The target is the putative HTH-type transcriptional regulator YgaV from Corynebacterium.

Target sequence: MRPPLQRQSPPAAKPQCCPLADEALSQEDLNHYAHIFKALGDPNRLSIISRIAADGCRKVTAADLQCFTGTSQATVSHHLAKLQEAGLLHAEREGRTLRYSVVPEVFAQLRTILAIGSFGEG

Starting binder sequence: SSSEEEARRLIRQLERLEREAKRKGKSPELINQIRNLIKMARRYPDDAPVRLYVALMIIIAFVLVNSQ

A model of the two together, with the target as the first chain:
């Protein structure tokens, strides 16, 4: 049983490796991550990300994913645009076609902010 | 038991990711986070919030291990 004390006054022993060590994200950061989480809050968009990762994060087009998702190309393109607007995908034009790739830096940011084992001493 | 089966499935996915991260020479920080997720999933196999968190982290880790 943990001491009933969350009360160690001053809890100066906050671990510096905690991704939320200061527990205060700026309003800009909060808006940024809220936008990302709204984009991830859709099963089709999660499925698209998972498929791209399974293919070694190669660049994909809406047509490549249409066969996999079982939805129309227009629906796939809509989801890709939402992921791109959130910064999770980068779009590169090749002729008349858009090719999409994951943005690993954003996923690394998500890993850092979501890491639980580094903050909140149990 | 369905909760435990789900937790075991998540753990198997994490163990595969750990092996691939090591093989690909990914950062020690990423590998340690995968290991911590395995420990968490083993410790709380019946906790639905923990399973949801672990599942999200698997997707993120999957992208990071396979991006290159």
């Amino acid at each position: 049983m943990r001491p009933p004390l969350q009360r160690q006054s001053p809890p100066a022993a906050k671990p510096q490796c905690c991704p939320l060590a200061d527990e205060a994200l700026s309003q800009e950061d909060l808006n940024h991550y809220a936008h990302i989480f709204k984009a991830l809050g859709d099963p089709n968009r999660l499925s698209i990300i998972s498929r791209i990762a399974a293919d070694g994060c190669r660049k994909v087009t809406a047509a490549d994913l249409q066969c996999f998702t079982g939805t129309s190309q227009a629906t796939v393109s809509h989801h890709l645009a939402k992921l791109q607007e959130a910064g999770l995908l980068h779009a590169e034009r090749e002729g008349r076609t858009l090719r999409y790739s994951v943005v690993p830096e954003v996923f690394a940011q998500l890993r850092t902010i979501l890491a639980i084992g580094s903050f909140g001493e149990g | 038991s369905s909760s435990e089966e789900e937790a075991r499935r998540l753990i198997r996915q994490l163990e595969r990711l750990e092996r691939e991260a090591k093989r690909k020479g990914k950062s020690p920080e990423l590998i340690n986070q995968i290991r911590n997720l395995i420990k968490m999933a083993r410790r709380y196999p019946d906790d639905a919030p923990v399973r949801l968190y672990v599942a999200l982290m698997i997707i993120i880790a999957f992208v990071l291990v396979n991006s290159q």

Every structure and outcome described here reflects how a computational model sees the interface, and none comes from an experiment.

## Mutant 1: S2P and Q33W

Binder Ser2 has no lasting contact with the target, while Gln33, in helix 2, hydrogen-bonds to target Arg111 and rests against it. The mutant ranks lower than the starting design and cannot be placed reliably. Tryptophan may be a poor substitute for the polar amide, though the proline could also contribute.

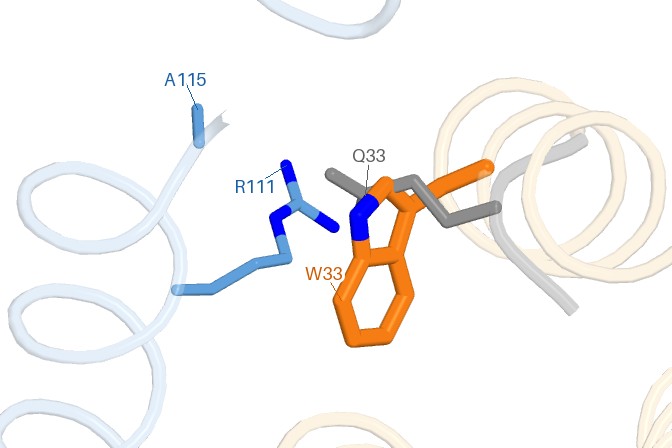
Q33W near target Arg111 and Ala115, with the old side chain gray, the new one orange and target residues blue. The close-ups each come from a single predicted structure, whose polar contacts are dashed; some don't hold up in repeat predictions, and the text doesn't count them.

## Mutant 2: Q13E, Q33L and V63I

Binder Gln13 lies away from the interface, Gln33 pairs with target Arg111, and Val63, in helix 3, sits against target Val102 and Phe107. The predicted effect is negative, and the binding mode becomes uncertain. Leucine cannot make the side-chain hydrogen bond, and isoleucine may crowd the valine's site.

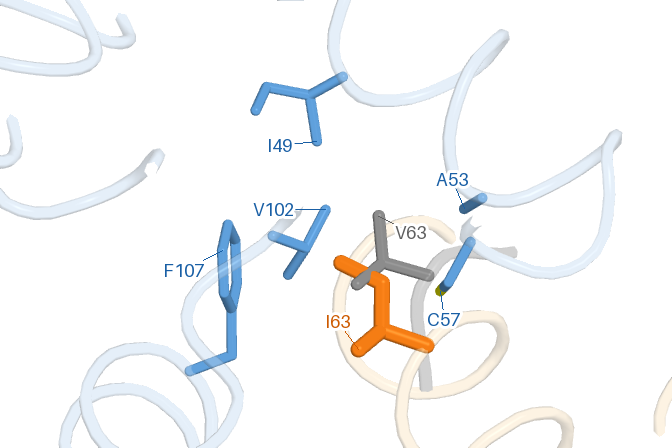
V63I among target Ile49, Ala53, Cys57, Val102 and Phe107.

## Mutant 3: L30W and I59G

Binder Leu30 grazes target Arg111, and Ile59 packs against target Leu46. Computed binding goes down, with no dependable placement. Glycine removes a hydrophobic side chain and tends to loosen helices, either of which could matter.

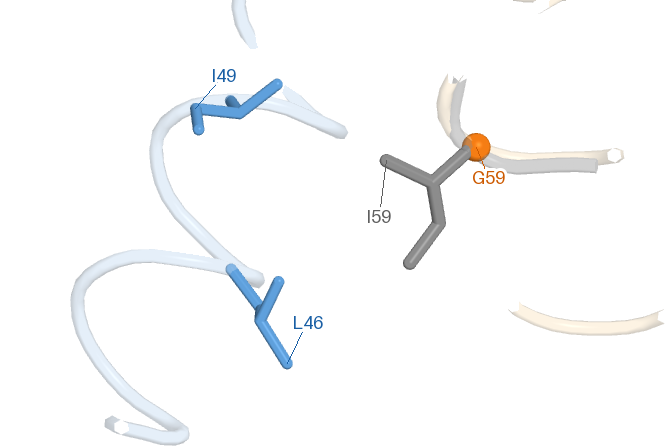
I59G overlaid on the earlier pose, near target Leu46 and Ile49.

## Mutant 4: N36S and L37N

Neither Asn36 nor Leu37, both in binder helix 2, touches the target consistently. The pair is predicted to be helpful and is carried forward. Ser36 brushes target Phe119 and Gly120, while Asn37 stays clear. Binder Gln33 gains contact with target Ala115 but loses its hydrogen bond to Arg111. The smaller serine may leave more room for the target's C-terminal loop.

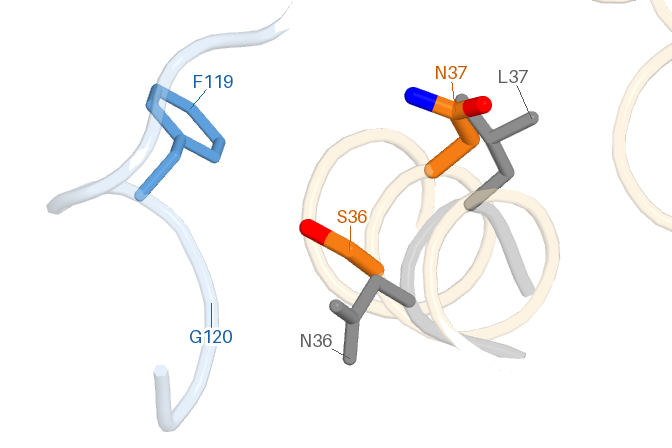
N36S and L37N near target Phe119 and Gly120.

## Mutant 5: K39R and F62A

Binder Lys39 makes no stable contact, whereas Phe62 covers target Ser50, Ala53 and Ala54. This mutant ranks higher and becomes the best design so far. Arg39 remains free, and Ala62 only skims target Ala53. However, binder Ile59 reaches target Ile49, Asn66 hydrogen-bonds to the Ala53 backbone, and Gln33 recovers its bond to Arg111. Removing the ring perhaps lets helix 3 settle more snugly.

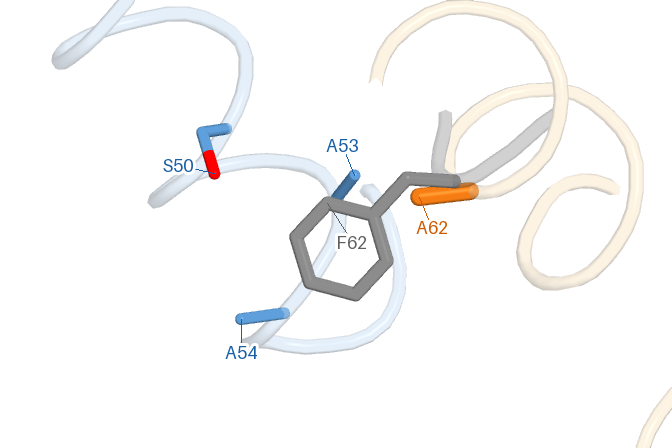
F62A facing target Ser50, Ala53 and Ala54.

## Mutant 6: Q33L and A62V

Binder Gln33 now hydrogen-bonds to both the side chain and backbone of target Arg111 and touches Ala115, while Ala62 lightly meets target Ala53. Computed binding goes down sharply, and no trustworthy pose emerges. Leucine forfeits those bonds, and the branched valine may suit the helix less well than alanine.

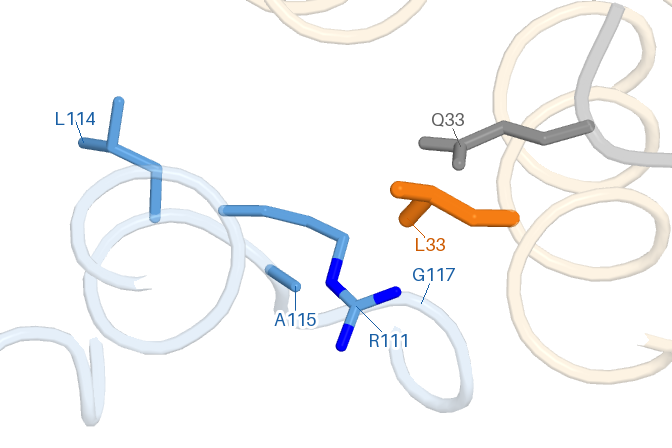
Q33L near target Arg111, Leu114, Ala115 and Gly117.

## Mutant 7: Q33D, M40L and Y53F

Binder Gln33 bonds to target Arg111, Met40 has no regular partner, and Tyr53 lies against target Leu114. The combination is predicted to be harmful. Asp33 forms a salt bridge with Arg111, Leu40 stays unengaged, and Phe53 keeps the Leu114 contact. The charge pair may not make up for the lost glutamine contacts or tyrosine hydroxyl.

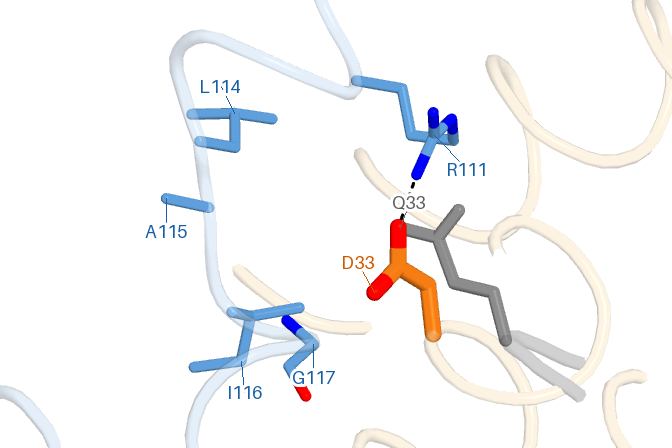
Q33D near target Arg111 and the stretch from Leu114 to Gly117.

## Mutant 8: Q33L and R43K

Binder Gln33 is hydrogen-bonded to target Arg111, and Arg43 is outside the interface. The mutant ranks much lower. Leu33 still leans on Arg111 but offers no polar group, Lys43 finds no partner, and binder Ile59 loses target Leu46. The missing hydrogen bonds are a plausible cause.

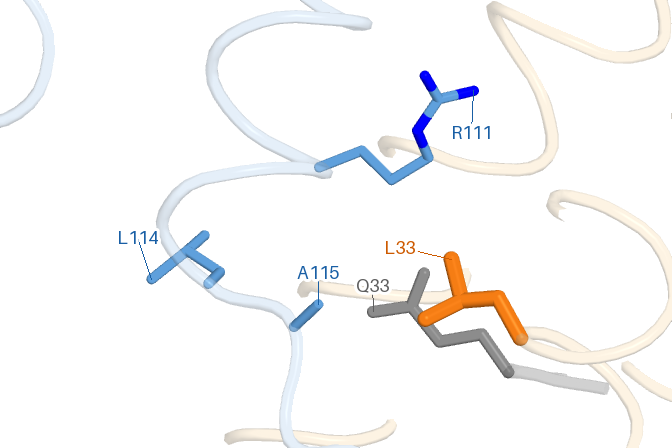
Q33L beside target Arg111, Leu114 and Ala115.

## Mutant 9: L30I, Q33D and M40L

Binder Leu30 skims target Arg111, Gln33 bonds to it, and Met40 is unengaged. The predicted effect is negative. Ile30 keeps the faint contact, Asp33 forms the salt bridge, Leu40 stays free, and binder Ile59 adds target Ser50. Again, the charge pair alone appears insufficient.

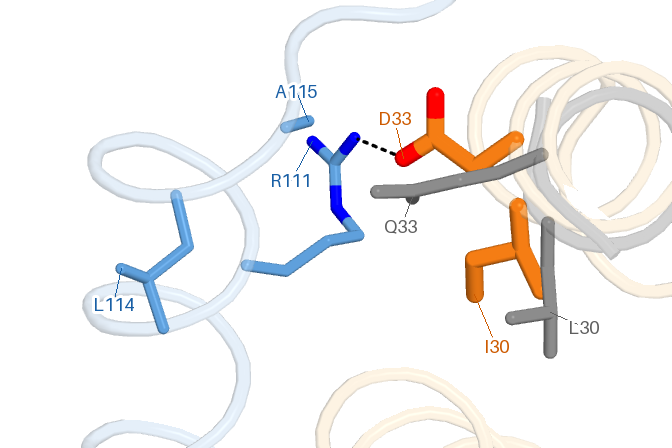
Q33D and L30I near target Arg111, Leu114 and Ala115.

## Mutant 10: Y53V and L64F

In binder helix 3, Tyr53 rests on target Leu114, and Leu64 nestles among target Phe107, Ala108 and Arg111. The pair is predicted to be very harmful, leaving the complex poorly defined. Valine may be too short to reach Leu114, and phenylalanine too bulky for the leucine's site.

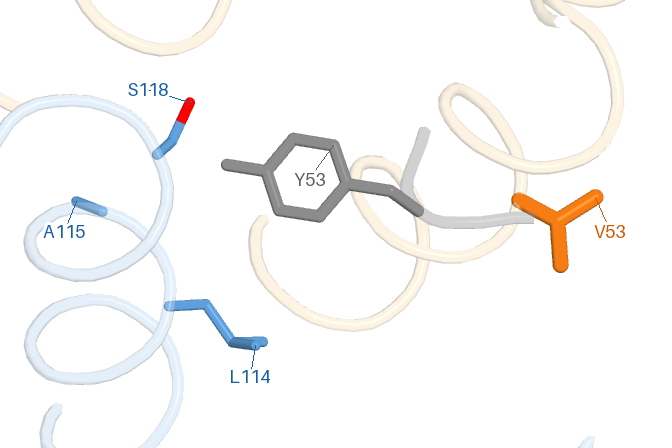
Y53V overlaid on the earlier pose, near target Leu114, Ala115 and Ser118.

## Mutant 11: R43K and V63M

Binder Arg43 has no persistent contact, while Val63 fits against target Val102 and Phe107. Computed binding goes down steeply, and the binder's position is unresolved. Since only Val63 touches the target, the likelier explanation is that the longer methionine overfills its site.

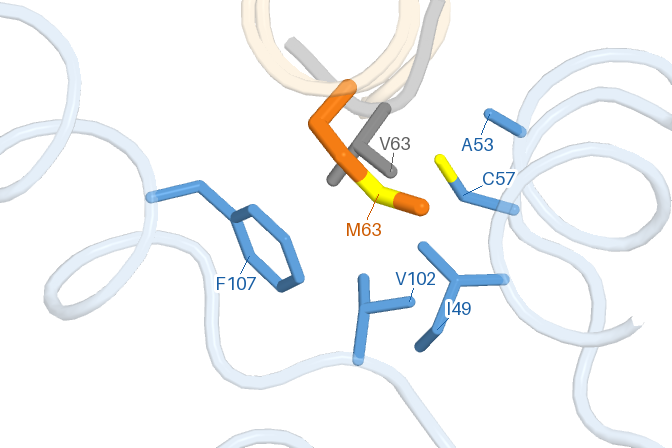
V63M among target Ile49, Ala53, Cys57, Val102 and Phe107.

## Mutant 12: M57I and L64R

Binder Met57 spans target Arg111 and Leu114, and Leu64 contacts target Phe107, Ala108 and Arg111. The mutant ranks far lower, without a convincing pose. Arginine would bring a positive charge onto a largely nonpolar patch beside Arg111, and isoleucine may lack methionine's reach.

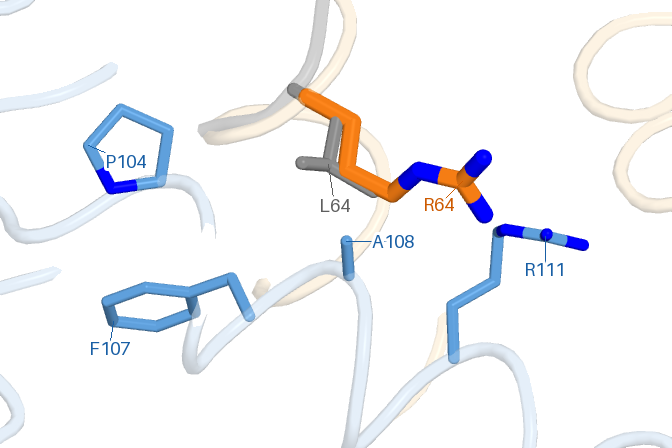
L64R overlaid on the earlier pose, near target Pro104, Phe107, Ala108 and Arg111.

## Mutant 13: Y44L, L64M and N66S

Binder Tyr44 sits in a loop without a target partner, and Leu64 occupies the patch around target Phe107. Binder Asn66 hydrogen-bonds to the target's Ala53 backbone and touches Gly56. The predicted effect is strongly negative, and the placement is unreliable. Serine may be too short for that bond, and methionine may fit less closely than leucine.

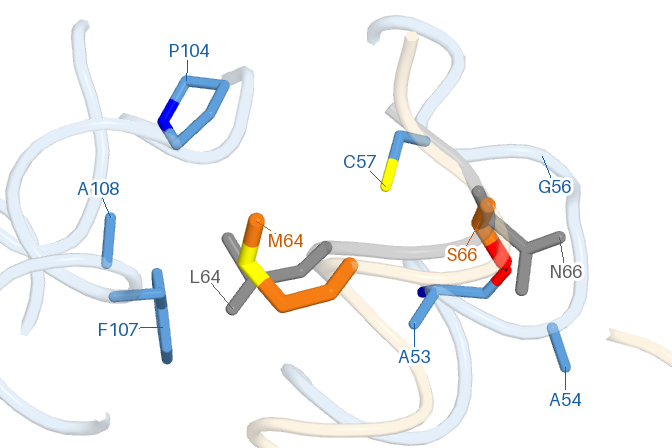
L64M and N66S near target Ala53, Ala54, Gly56, Cys57, Pro104, Phe107 and Ala108.

## Mutant 14: Q33D, M40L and L52A

Binder Gln33 bonds to target Arg111, while Met40 and Leu52 lack steady contacts. Computed binding goes up, and all three mutations are kept. Asp33 makes its salt bridge, Ala52 stays off the target, and Leu40 now packs against target Phe119. Mutants 7 and 9 also carry Q33D and M40L yet lack this contact, so shrinking residue 52 may help accommodate Phe119. Their own third mutations, however, cloud the comparison.

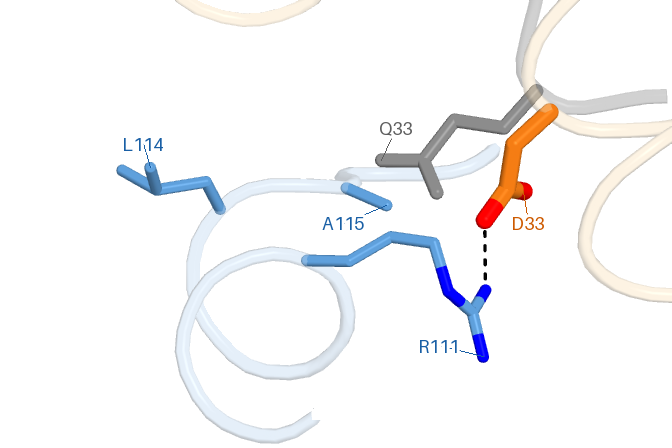
Q33D beside target Arg111, Leu114 and Ala115.

## Mutant 15: E18L and K22I

Glu18 and Lys22 lie in binder helix 1, away from the target. Replacing them is predicted to be helpful, giving a new best design so far. Neither new residue touches the target, but binder Arg39 hydrogen-bonds to the backbone of target Phe119 and contacts Gly120, and binder Tyr44 meets Phe119. Any benefit seems indirect, and the contacts do not reveal how it arises.

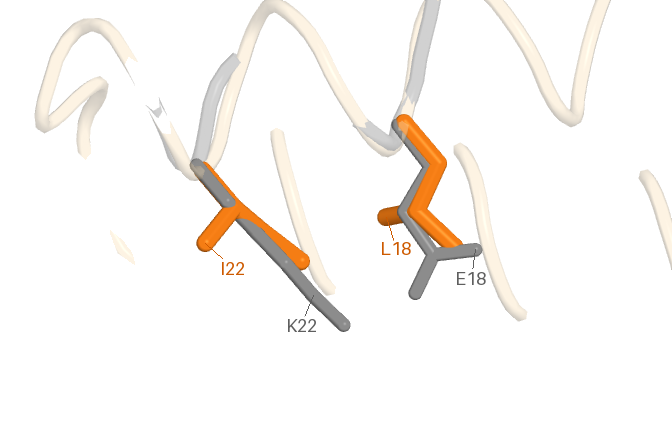
E18L and K22I, with the old binder overlaid on the new pose and no target residue close enough to draw.

## Mutant 16: L30I and P49A

Binder Leu30 grazes target Arg111, and Pro49, in helix 3, grazes target Arg7. The mutant ranks lower. Ile30 behaves as before, Ala49 leaves the target, and binder Leu56 picks up target Leu114. Meanwhile, binder Ser36 loses a hydrogen bond to the backbone of target Gly117, and Arg39 releases Phe119. A weaker hold on this loop may explain the decline.

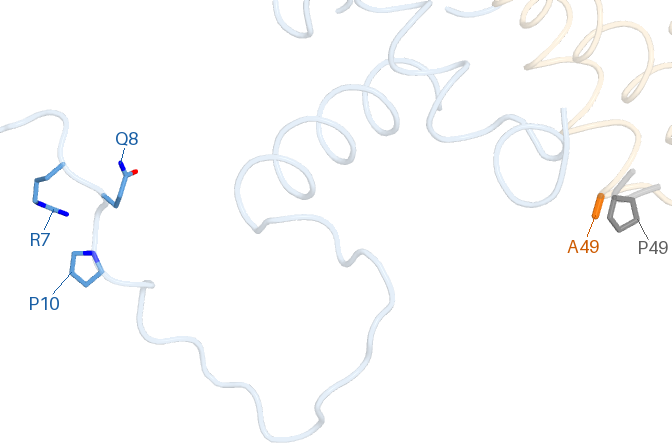
P49A near target Arg7, Gln8 and Pro10.

## Mutant 17: D47G and V63F

Binder Asp47, in a loop, lightly touches target Arg7 and Gln8, while Val63 sits against target Val102 and Phe107. The pair is predicted to be very harmful, and no credible arrangement is found. The ring probably exceeds the available space, although glycine could also loosen the loop.

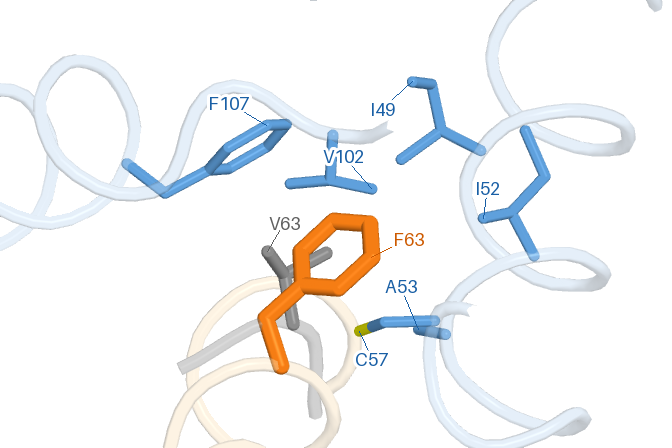
V63F among target Ile49, Ile52, Ala53, Cys57, Val102 and Phe107.

## The resulting design

Mutant 15 is the best overall, ranking far above the start with a confidently predicted interface. It carries E18L, K22I, Q33D, N36S, L37N, K39R, M40L, L52A and F62A.

Final binder sequence: SSSEEEARRLIRQLERLLREAIRKGKSPELINDIRSNIRLARRYPDDAPVRAYVALMIIIAAVLVNSQ

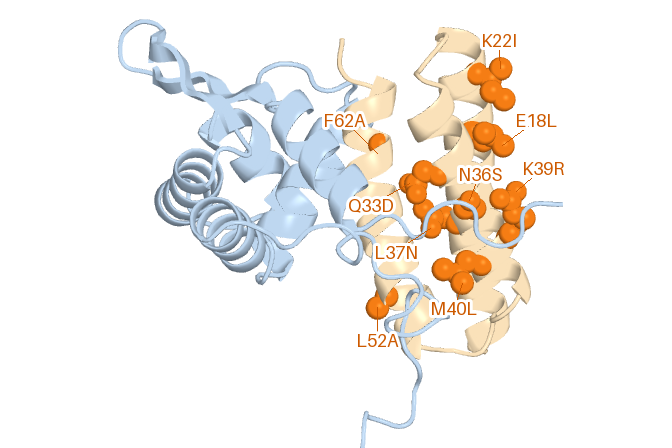
The whole final complex, with the target pale blue, the binder pale orange and side chains that differ from the start as orange spheres.

Because every mutant combines mutations, individual preferences remain inferences. The predictions favor a closely fitted hydrophobic face on binder helix 3. Tyr53 and Met57 cover target Leu114, with Tyr53 also hydrogen-bonding to the Leu114 and Ile116 backbone. Binder Ile59 meets target Leu46 and Ile49, while Ile60, Val63 and Leu64 surround target Phe107. At the edge, alanine suits binder position 62, and Asn66 bonds to the target's Ala53 backbone.

On binder helix 2, the predictions favor glutamine or, in the right context, aspartate at position 33, opposite target Arg111. They also favor holding the target's C-terminal loop, with binder Ser36 and Arg39 bonding to its backbone and Leu40, Arg43 and Tyr44 packing around target Phe119.

The changes to avoid are those found only in lower-ranking mutants, notably hydrophobic residues at binder position 33, larger side chains at 63, glycine at 59, and replacements for Tyr53 or Leu64.